The binder covers a surface of a luciferase family protein formed by an exposed β-strand, the acidic loop leading into it and a neighbouring helix rich in nonpolar side chains.

Target sequence: MPLSAADTDEHAEYLATSVYQRILALMRGHSLMQRPPVESMDGLWLPHEREAVASFLGLAMVGGPDKIRAKLDVLLEQTDADELIFTCDMYEHEDRLRSYEILAQVAHG

Starting minibinder, 86 residues: HSRREDLLIFVQPMNPDVNVEELKYAFALALGGDPAEIDEFFEEEFQDYFERYEAAKEAGDVEAVLRIQREILEAMREAMRERRRQ

Co-folded model of the target and the binder:
């Protein structure tokens, strides 16, 4: 499951645009070089491409601690999973570390 | 037991530029985030993986870098399953 966690939902959504751009590049057969986040995906994808990226992401968790906790609780109620594997494909090292910290806090605390 | 306490959570890094410190941090989620336990675990059982990882990074071998990240995840999952059986 893709993970993009930050201190706020708004910041997490901003950081997740790097992931959206990389999935879009994959669909277009373009370079998979990481791209920095952008304020909006407007003009970068067509409506059908936005839908395809959303389908590719599946059960992605994007948001602040409360949103991640709520999504995790729903997932655990709906599945018998004993293990969860997250991916974190954010552009900046420090933002990836913060996502890991948030996930650990939600999972353990 | 709460369902969350029995759950194993892992993070698979996807970026080939991730250094060894970030790899250890990503995998620490499965160990509960204790730095001393993380250092001991990774120094004794995973040293070969980290050496191969650094060599692949120095060689610019992106495919090998990403493959080794997945290999570490699989080894970590196996180790945590063994730990849970105690």
């Amino acid at each position: 499951m893709p993970l993009s966690a930050a201190d706020t939902d708004e910041h997490a959504e901003y950081l997740a645009t790097s992931v959206y751009q990389r999935i879009l590049a994959l669909m277009r057969g373009h370079s998979l070089m990481q791209r920095p986040p952008v304020e909006s995906m407007d003009g970068l994808w067509l409506p059908h491409e936005r839908e395809a990226v959303a389908s590719f992401l599946g059960l992605a968790m994007v948001g602040g601690p409360d949103k991640i906790r709520a999504k995790l609780d729903v997932l655990l109620e709906q599945t018998d999973a004993d293990e969860l594997i997250f991916t974190c494909d954010m552009y900046e090292h420090e933002d990836r570390l913060r996502s890991y910290e948030i996930l650990a806090q939600v999972a353990h605390g | 037991h709460s369902r969350r306490e029995d759950l194993l959570i892992f993070v698979q890094p996807m970026n080939p530029d991730v250094n060894v410190e970030e790899l250890k941090y990503a995998f620490a989620l499965a160990l509960g985030g204790d730095p001393a336990e993380i250092d001991e675990f990774f120094e004794e059982e995973f040293q070969d993986y980290f050496e191969r990882y650094e060599a692949a990074k120095e060689a610019g071998d992106v495919e090998a870098v990403l493959r080794i990240q997945r290999e570490i995840l699989e080894a970590m999952r196996e180790a945590m399953r063994e730990r849970r059986r105690q």

At the start, the binder's strand pairs with the backbone of target D82, L84 and F86. Binder helix 1 lies against the helix bearing target Y100, and binder helix 4 reaches target E83 and I85. Each variant is compared with the baseline, the best design so far, and all mutations are in the binder. All structures and outcomes are computational predictions, untested by experiment.

## Variant 1

In the model, L8R with N15G and A26S appears neutral for binding. On the strand, R8 keeps the backbone pairing and adds a salt bridge to target E83. However, binder R81 loses its own bridge to that glutamate, G15 gives up a hydrogen bond to target Q34, and S26 no longer rests on target Y100. Gains and losses may cancel.

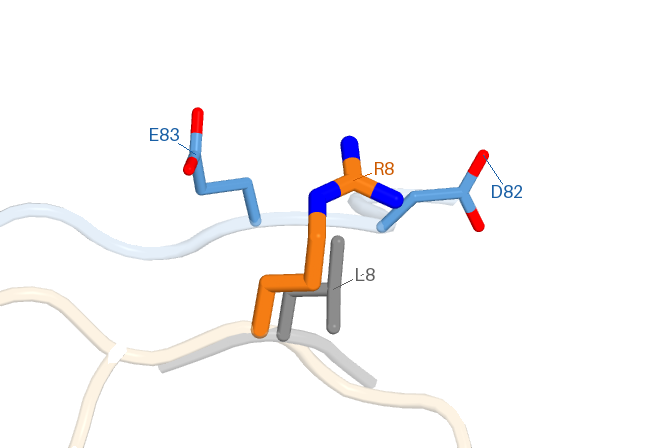
L8R beside target D82 and E83, with the old side chain gray, the new one orange and target residues blue. Throughout, dashed lines are the polar contacts of just the one model drawn; a bond that most other predictions lack is treated as absent in the text.

## Variant 2

L8Q, F10Y and N15Q together are a probable wash for predicted binding. Strand pairing survives, with Q8 losing its packing on target E83 and Y10 adding contact with target I85. In the following loop, Q15 exchanges target Q34 for hydrogen bonds to target D89, M90 and R96, with no evident net benefit.

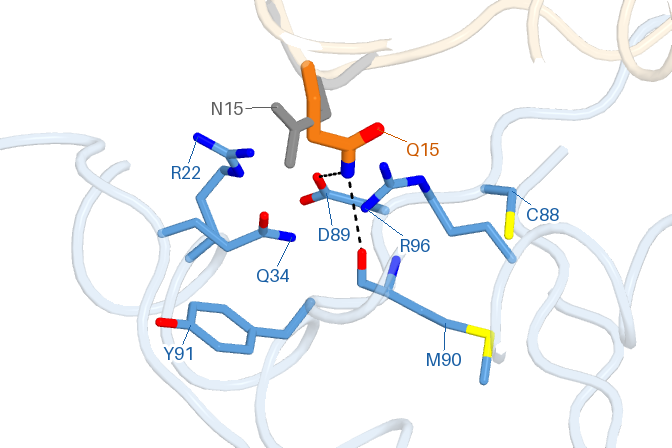
N15Q among target Q34, D89, M90 and R96.

## Variant 3

L7Q with V11T is predicted to make the binder looser than the baseline. L7, just before the strand, nestles against target L76, D82, E83 and L84, whereas Q7 only hydrogen-bonds to the backbone of target A81. T11 retains target Y100 and adds target L103. Placing polar groups at two largely nonpolar sites is a plausible cost.

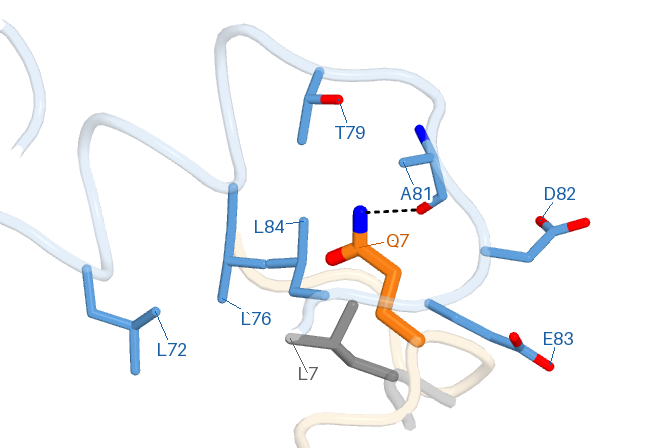
L7Q near target L76, A81 and L84.

## Variant 4

For E22M with L73W, the predicted call is greatly reduced binding. In the baseline, E22 on helix 1 hydrogen-bonds to target H93 and Y100 and forms a salt bridge with target R96, while L73 on helix 4 contacts target I85. The variant cannot be placed reliably. Methionine's lack of a carboxylate or tryptophan's bulk could be responsible.

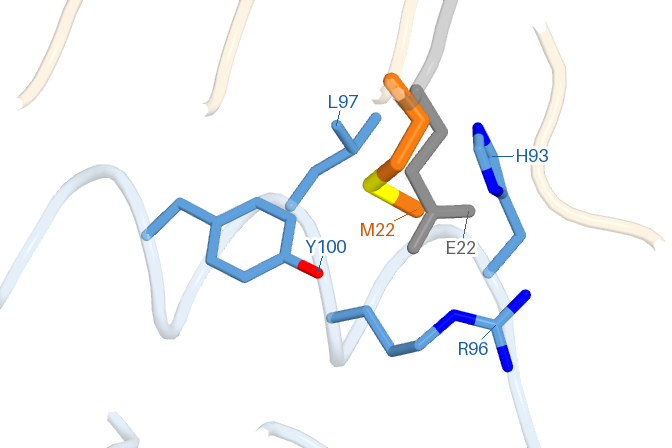
E22M with target H93, R96, L97 and Y100.

## Variant 5

As modelled, L8I with L73D appears to compromise binding severely, and no dependable complex emerges. L8 pairs with the target strand through its backbone, and this position has accepted arginine and glutamine. Suspicion therefore falls on D73, which puts a charge where leucine met nonpolar target I85.

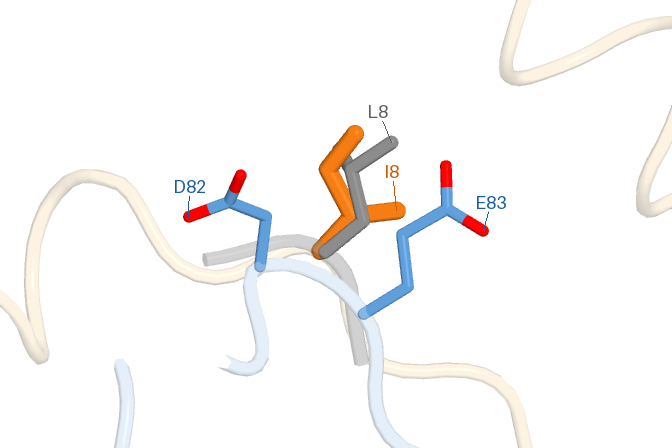
L8I beside target D82 and E83.

## Variant 6

E22L with Y25R is a probable large impairment of predicted binding, and the docking becomes uncertain. Leucine cannot reproduce the polar bonds of E22. Y25, a helical turn away, lay against target L97 and Y100 and hydrogen-bonded to target E101; arginine may replace that ring poorly.

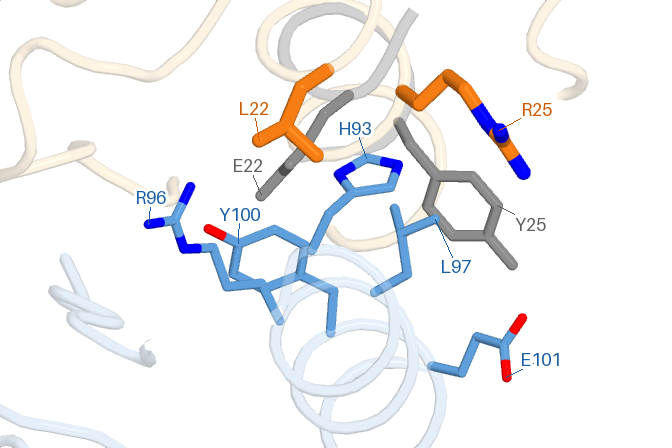
E22L and Y25R facing target H93, R96, L97, Y100 and E101.

## Variant 7

Q12L with L73F is expected to make the binder tighter, and this variant becomes the baseline. L12, just past the strand, retains the backbone bond to target F86, and F73 touches target I85 as leucine did. The aromatic ring may cover that isoleucine more fully, but neither residue gains a partner that would explain the improvement.

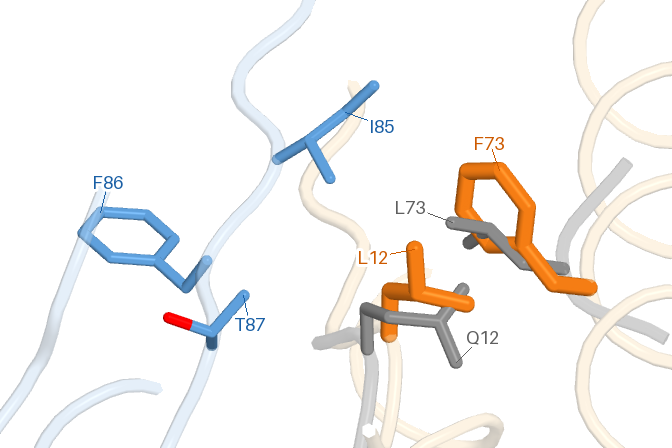
Q12L and L73F around target I85, F86 and T87.

## Variant 8

For R4D with R77N, the prediction is much weaker binding, with no well-defined arrangement. R4, in the N-terminal loop, contacted target V106 and A107 despite lying near the positive target R69. R77 on helix 4 formed a salt bridge with target E83. Removing both arginines may suit this acidic region poorly.

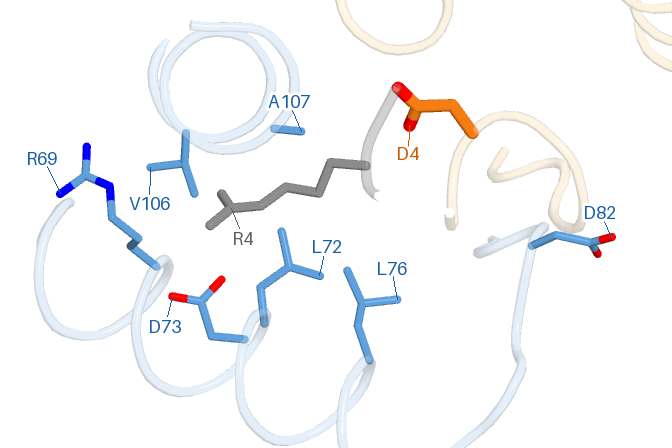
R4D, laid onto the earlier design's pose, near target R69, D73, V106 and A107.

## Variant 9

In the model, F10M with E22Q and A26L appears to compromise binding severely, leaving the binder's position unresolved. F10 had covered target E83 and I85, and the small A26 sat against target Y100. Loss of the ring, loss of the charge facing target R96 and crowding by leucine could each contribute.

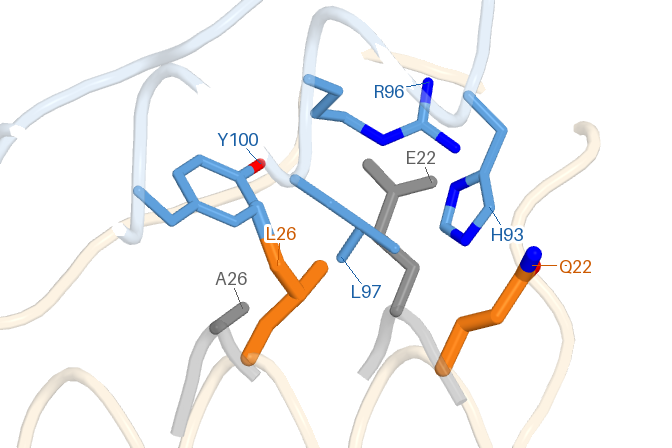
E22Q and A26L with target H93, R96, L97 and Y100.

## Variant 10

Y25H with L29V is a probable improvement in predicted binding, and both are carried forward. These smaller helix 1 residues keep the baseline's partners: H25 meets target L97, while V29 meets target Y100, L103 and A104 and bonds through its backbone to target H108. The helices may fit together more comfortably, although the contacts do not establish this.

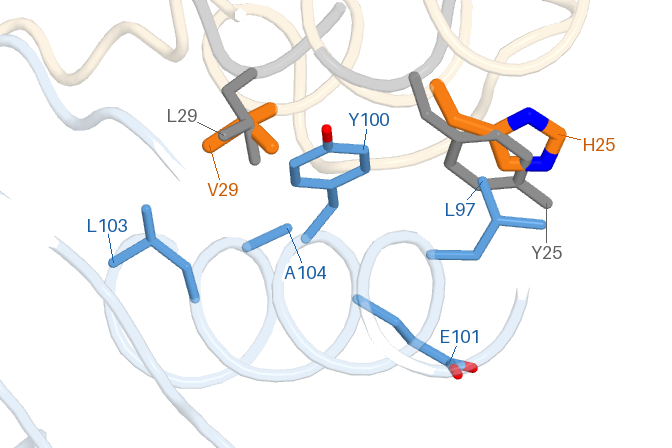
L29V and Y25H against target L97, Y100, L103 and A104.

## Variant 11

L7N with I9F is predicted to leave the binder neither tighter nor looser. N7 trades most of leucine's packing for hydrogen bonds to the backbone of target A81, D82 and E83. On the strand, F9 keeps target F86 and A107, loses target L103 and reaches target L72 and L84, perhaps making up for the missing leucine.

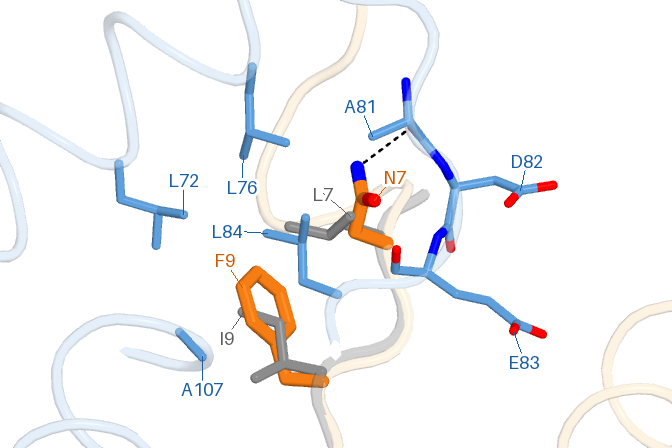
L7N and I9F among target L72, L76, D82, L84 and A107.

## Variant 12

For L7H with V11M, the predicted call is unchanged binding. H7 stays on target L76 and D82 and bonds to the backbone of target A81, but leaves target E83 and L84. M11 extends beyond target Y100 to target F86, T87 and C88, which may offset that loss.

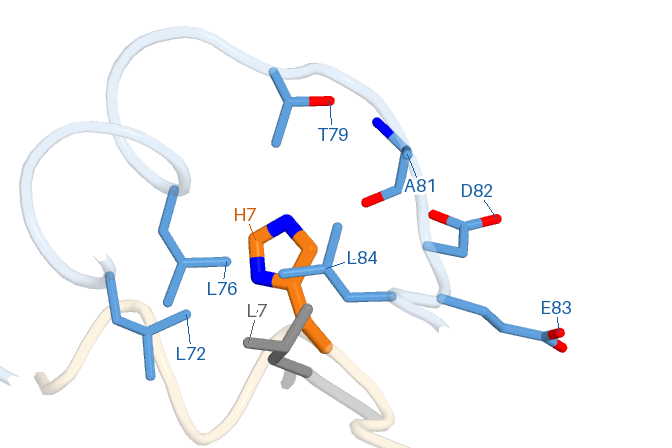
L7H near target L76, A81, D82 and L84.

## Variant 13

As modelled, F10Y with E22A and F73A appears to weaken binding greatly, and no reliable placement is found. Y10 was tolerated in variant 2, so the alanines are the likelier causes. One removes the polar bonds to target H93, R96 and Y100, and the other removes the ring covering target I85.

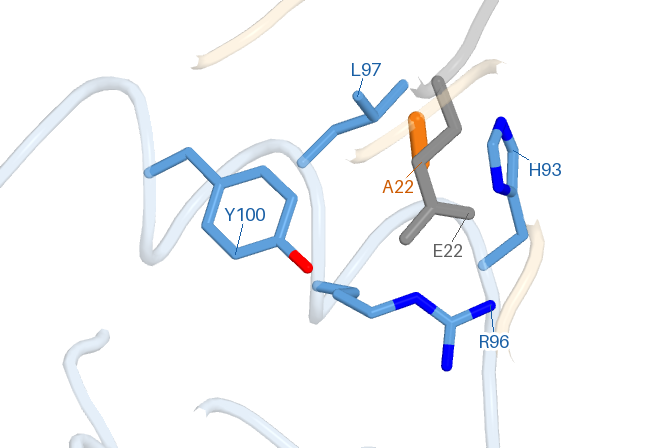
E22A with target H93, R96, L97 and Y100.

## Variant 14

V18A, F27L and A30S together are a probable improvement in predicted binding and enter the baseline. Binder positions 18, in a loop, and 27, on helix 1, have no stable target contact before or after, and position 30 only grazes target H108. Elsewhere, binder L12 gains target T87, and binder R84 gains bonds to target D82 and E83. The effect may be indirect, through the binder's own packing.

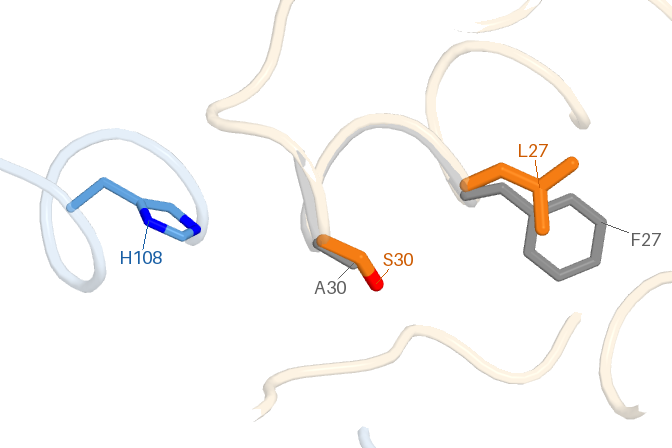
A30S and F27L shown with target H108.

## Variant 15

L12Q with F73L is expected to make the binder neither tighter nor looser. Q12 keeps its backbone bond to target F86 but leaves target T87, L73 only brushes target I85, and binder R84 loses its salt bridges. The contacts do not explain why this costs nothing evident; the advantage seen in variant 7 may depend on the surrounding sequence.

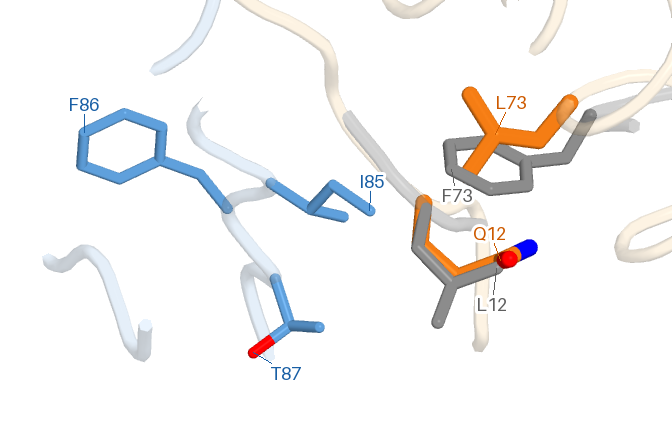
L12Q and F73L around target I85, F86 and T87.

## Variant 16

For I9S with R77Y, the prediction is sharply reduced binding, without a trustworthy complex. I9 occupied a nonpolar patch formed by target F86, L103 and A107, for which serine is probably too small and polar. Tyrosine also cannot maintain the salt bridge from binder R77 to target E83.

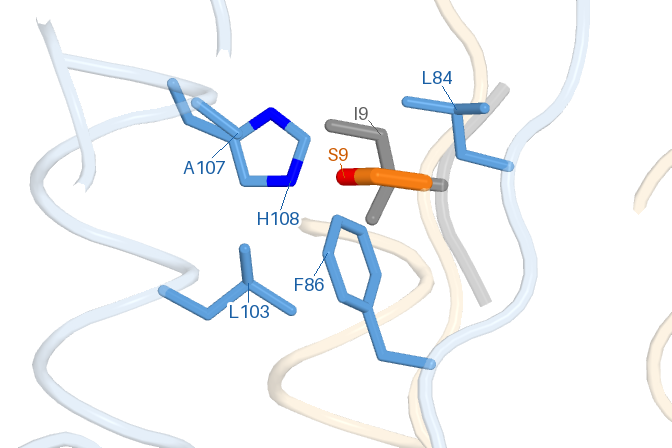
I9S near target L84, F86, L103 and A107.

## Variant 17

In the model, I9W with V11F and V29F appears to compromise binding severely. W9 and F11 touch more target residues than their predecessors, including target L72 and L3 respectively, while F29 exchanges target L103 for target E101. Binder R84 loses its salt bridges. Three larger side chains around one target helix may overfill the interface.

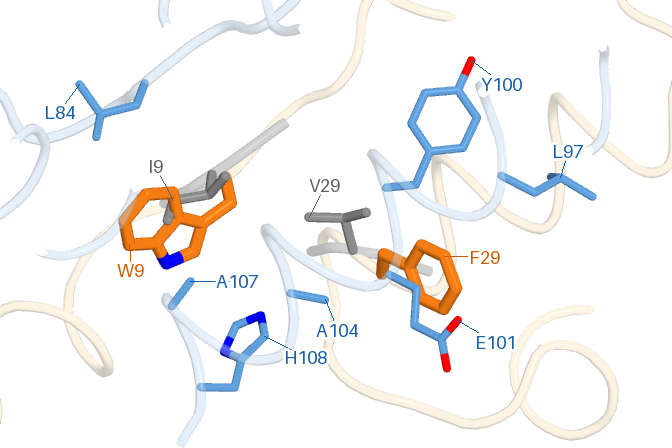
V29F and I9W among target L84, Y100, E101, A104, A107 and H108.

## Variant 18

L12Q with S30A is a probable wash for predicted binding, so the baseline stands. Q12 again preserves the backbone bond to target F86 while losing target T87, and A30, like serine, scarcely reaches target H108. This suggests, without proving, that variant 14 owes more to V18A or F27L than to A30S.

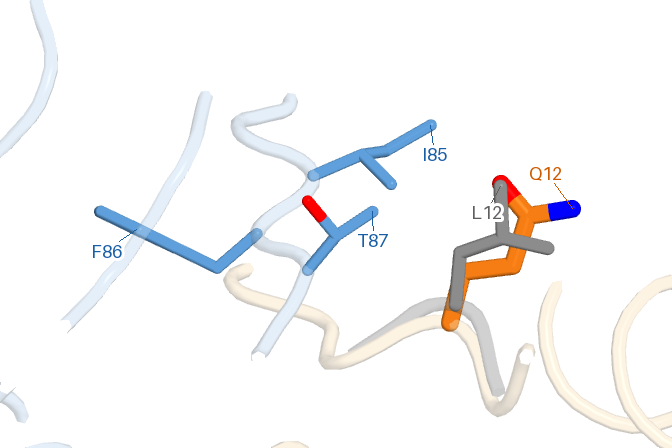
L12Q beside target I85, F86 and T87.

## Resulting design and target preferences

The best design is variant 14, which is predicted to bind far better than the start. It carries Q12L, V18A, Y25H, F27L, L29V, A30S and L73F.

Final sequence: HSRREDLLIFVLPMNPDANVEELKHALAVSLGGDPAEIDEFFEEEFQDYFERYEAAKEAGDVEAVLRIQREIFEAMREAMRERRRQ

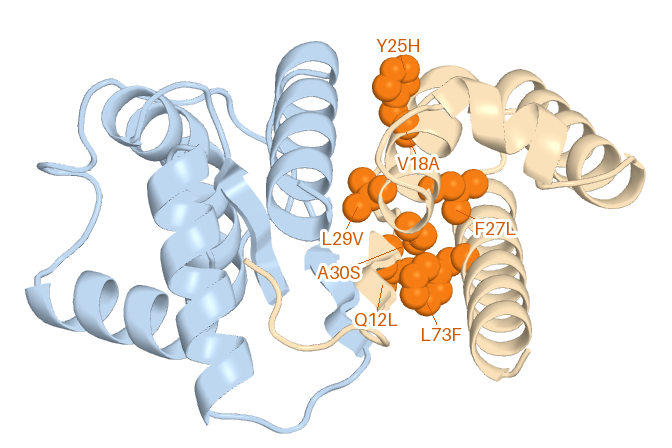
The final complex, with the target pale blue, the binder pale orange and side chains that differ from the start as orange spheres.

The predictions favor a binder whose positions 8, 10 and 12 pair with the backbone of target D82, L84 and F86, with some freedom in their side chains. Alongside them, moderately sized nonpolar residues at binder positions 7, 9 and 11 cover target L76, F86, Y100 and L103. A polar residue at position 7 is tolerated only in variants that also enlarge position 9 or 11.

On binder helix 1, the favored arrangement is glutamate at 22 facing target H93, R96 and Y100, a small residue at 26, and histidine and valine at 25 and 29. On binder helix 4, it is phenylalanine or leucine at 73 over target I85, with arginines, notably R77, facing target E83.

Because mutations come in groups, these individual roles remain inferences. The predictions argue against replacing binder E22 or R77, placing a small polar residue at 9, putting a charged, tiny or very bulky residue at 73, or installing aromatic rings at 9, 11 and 29 together.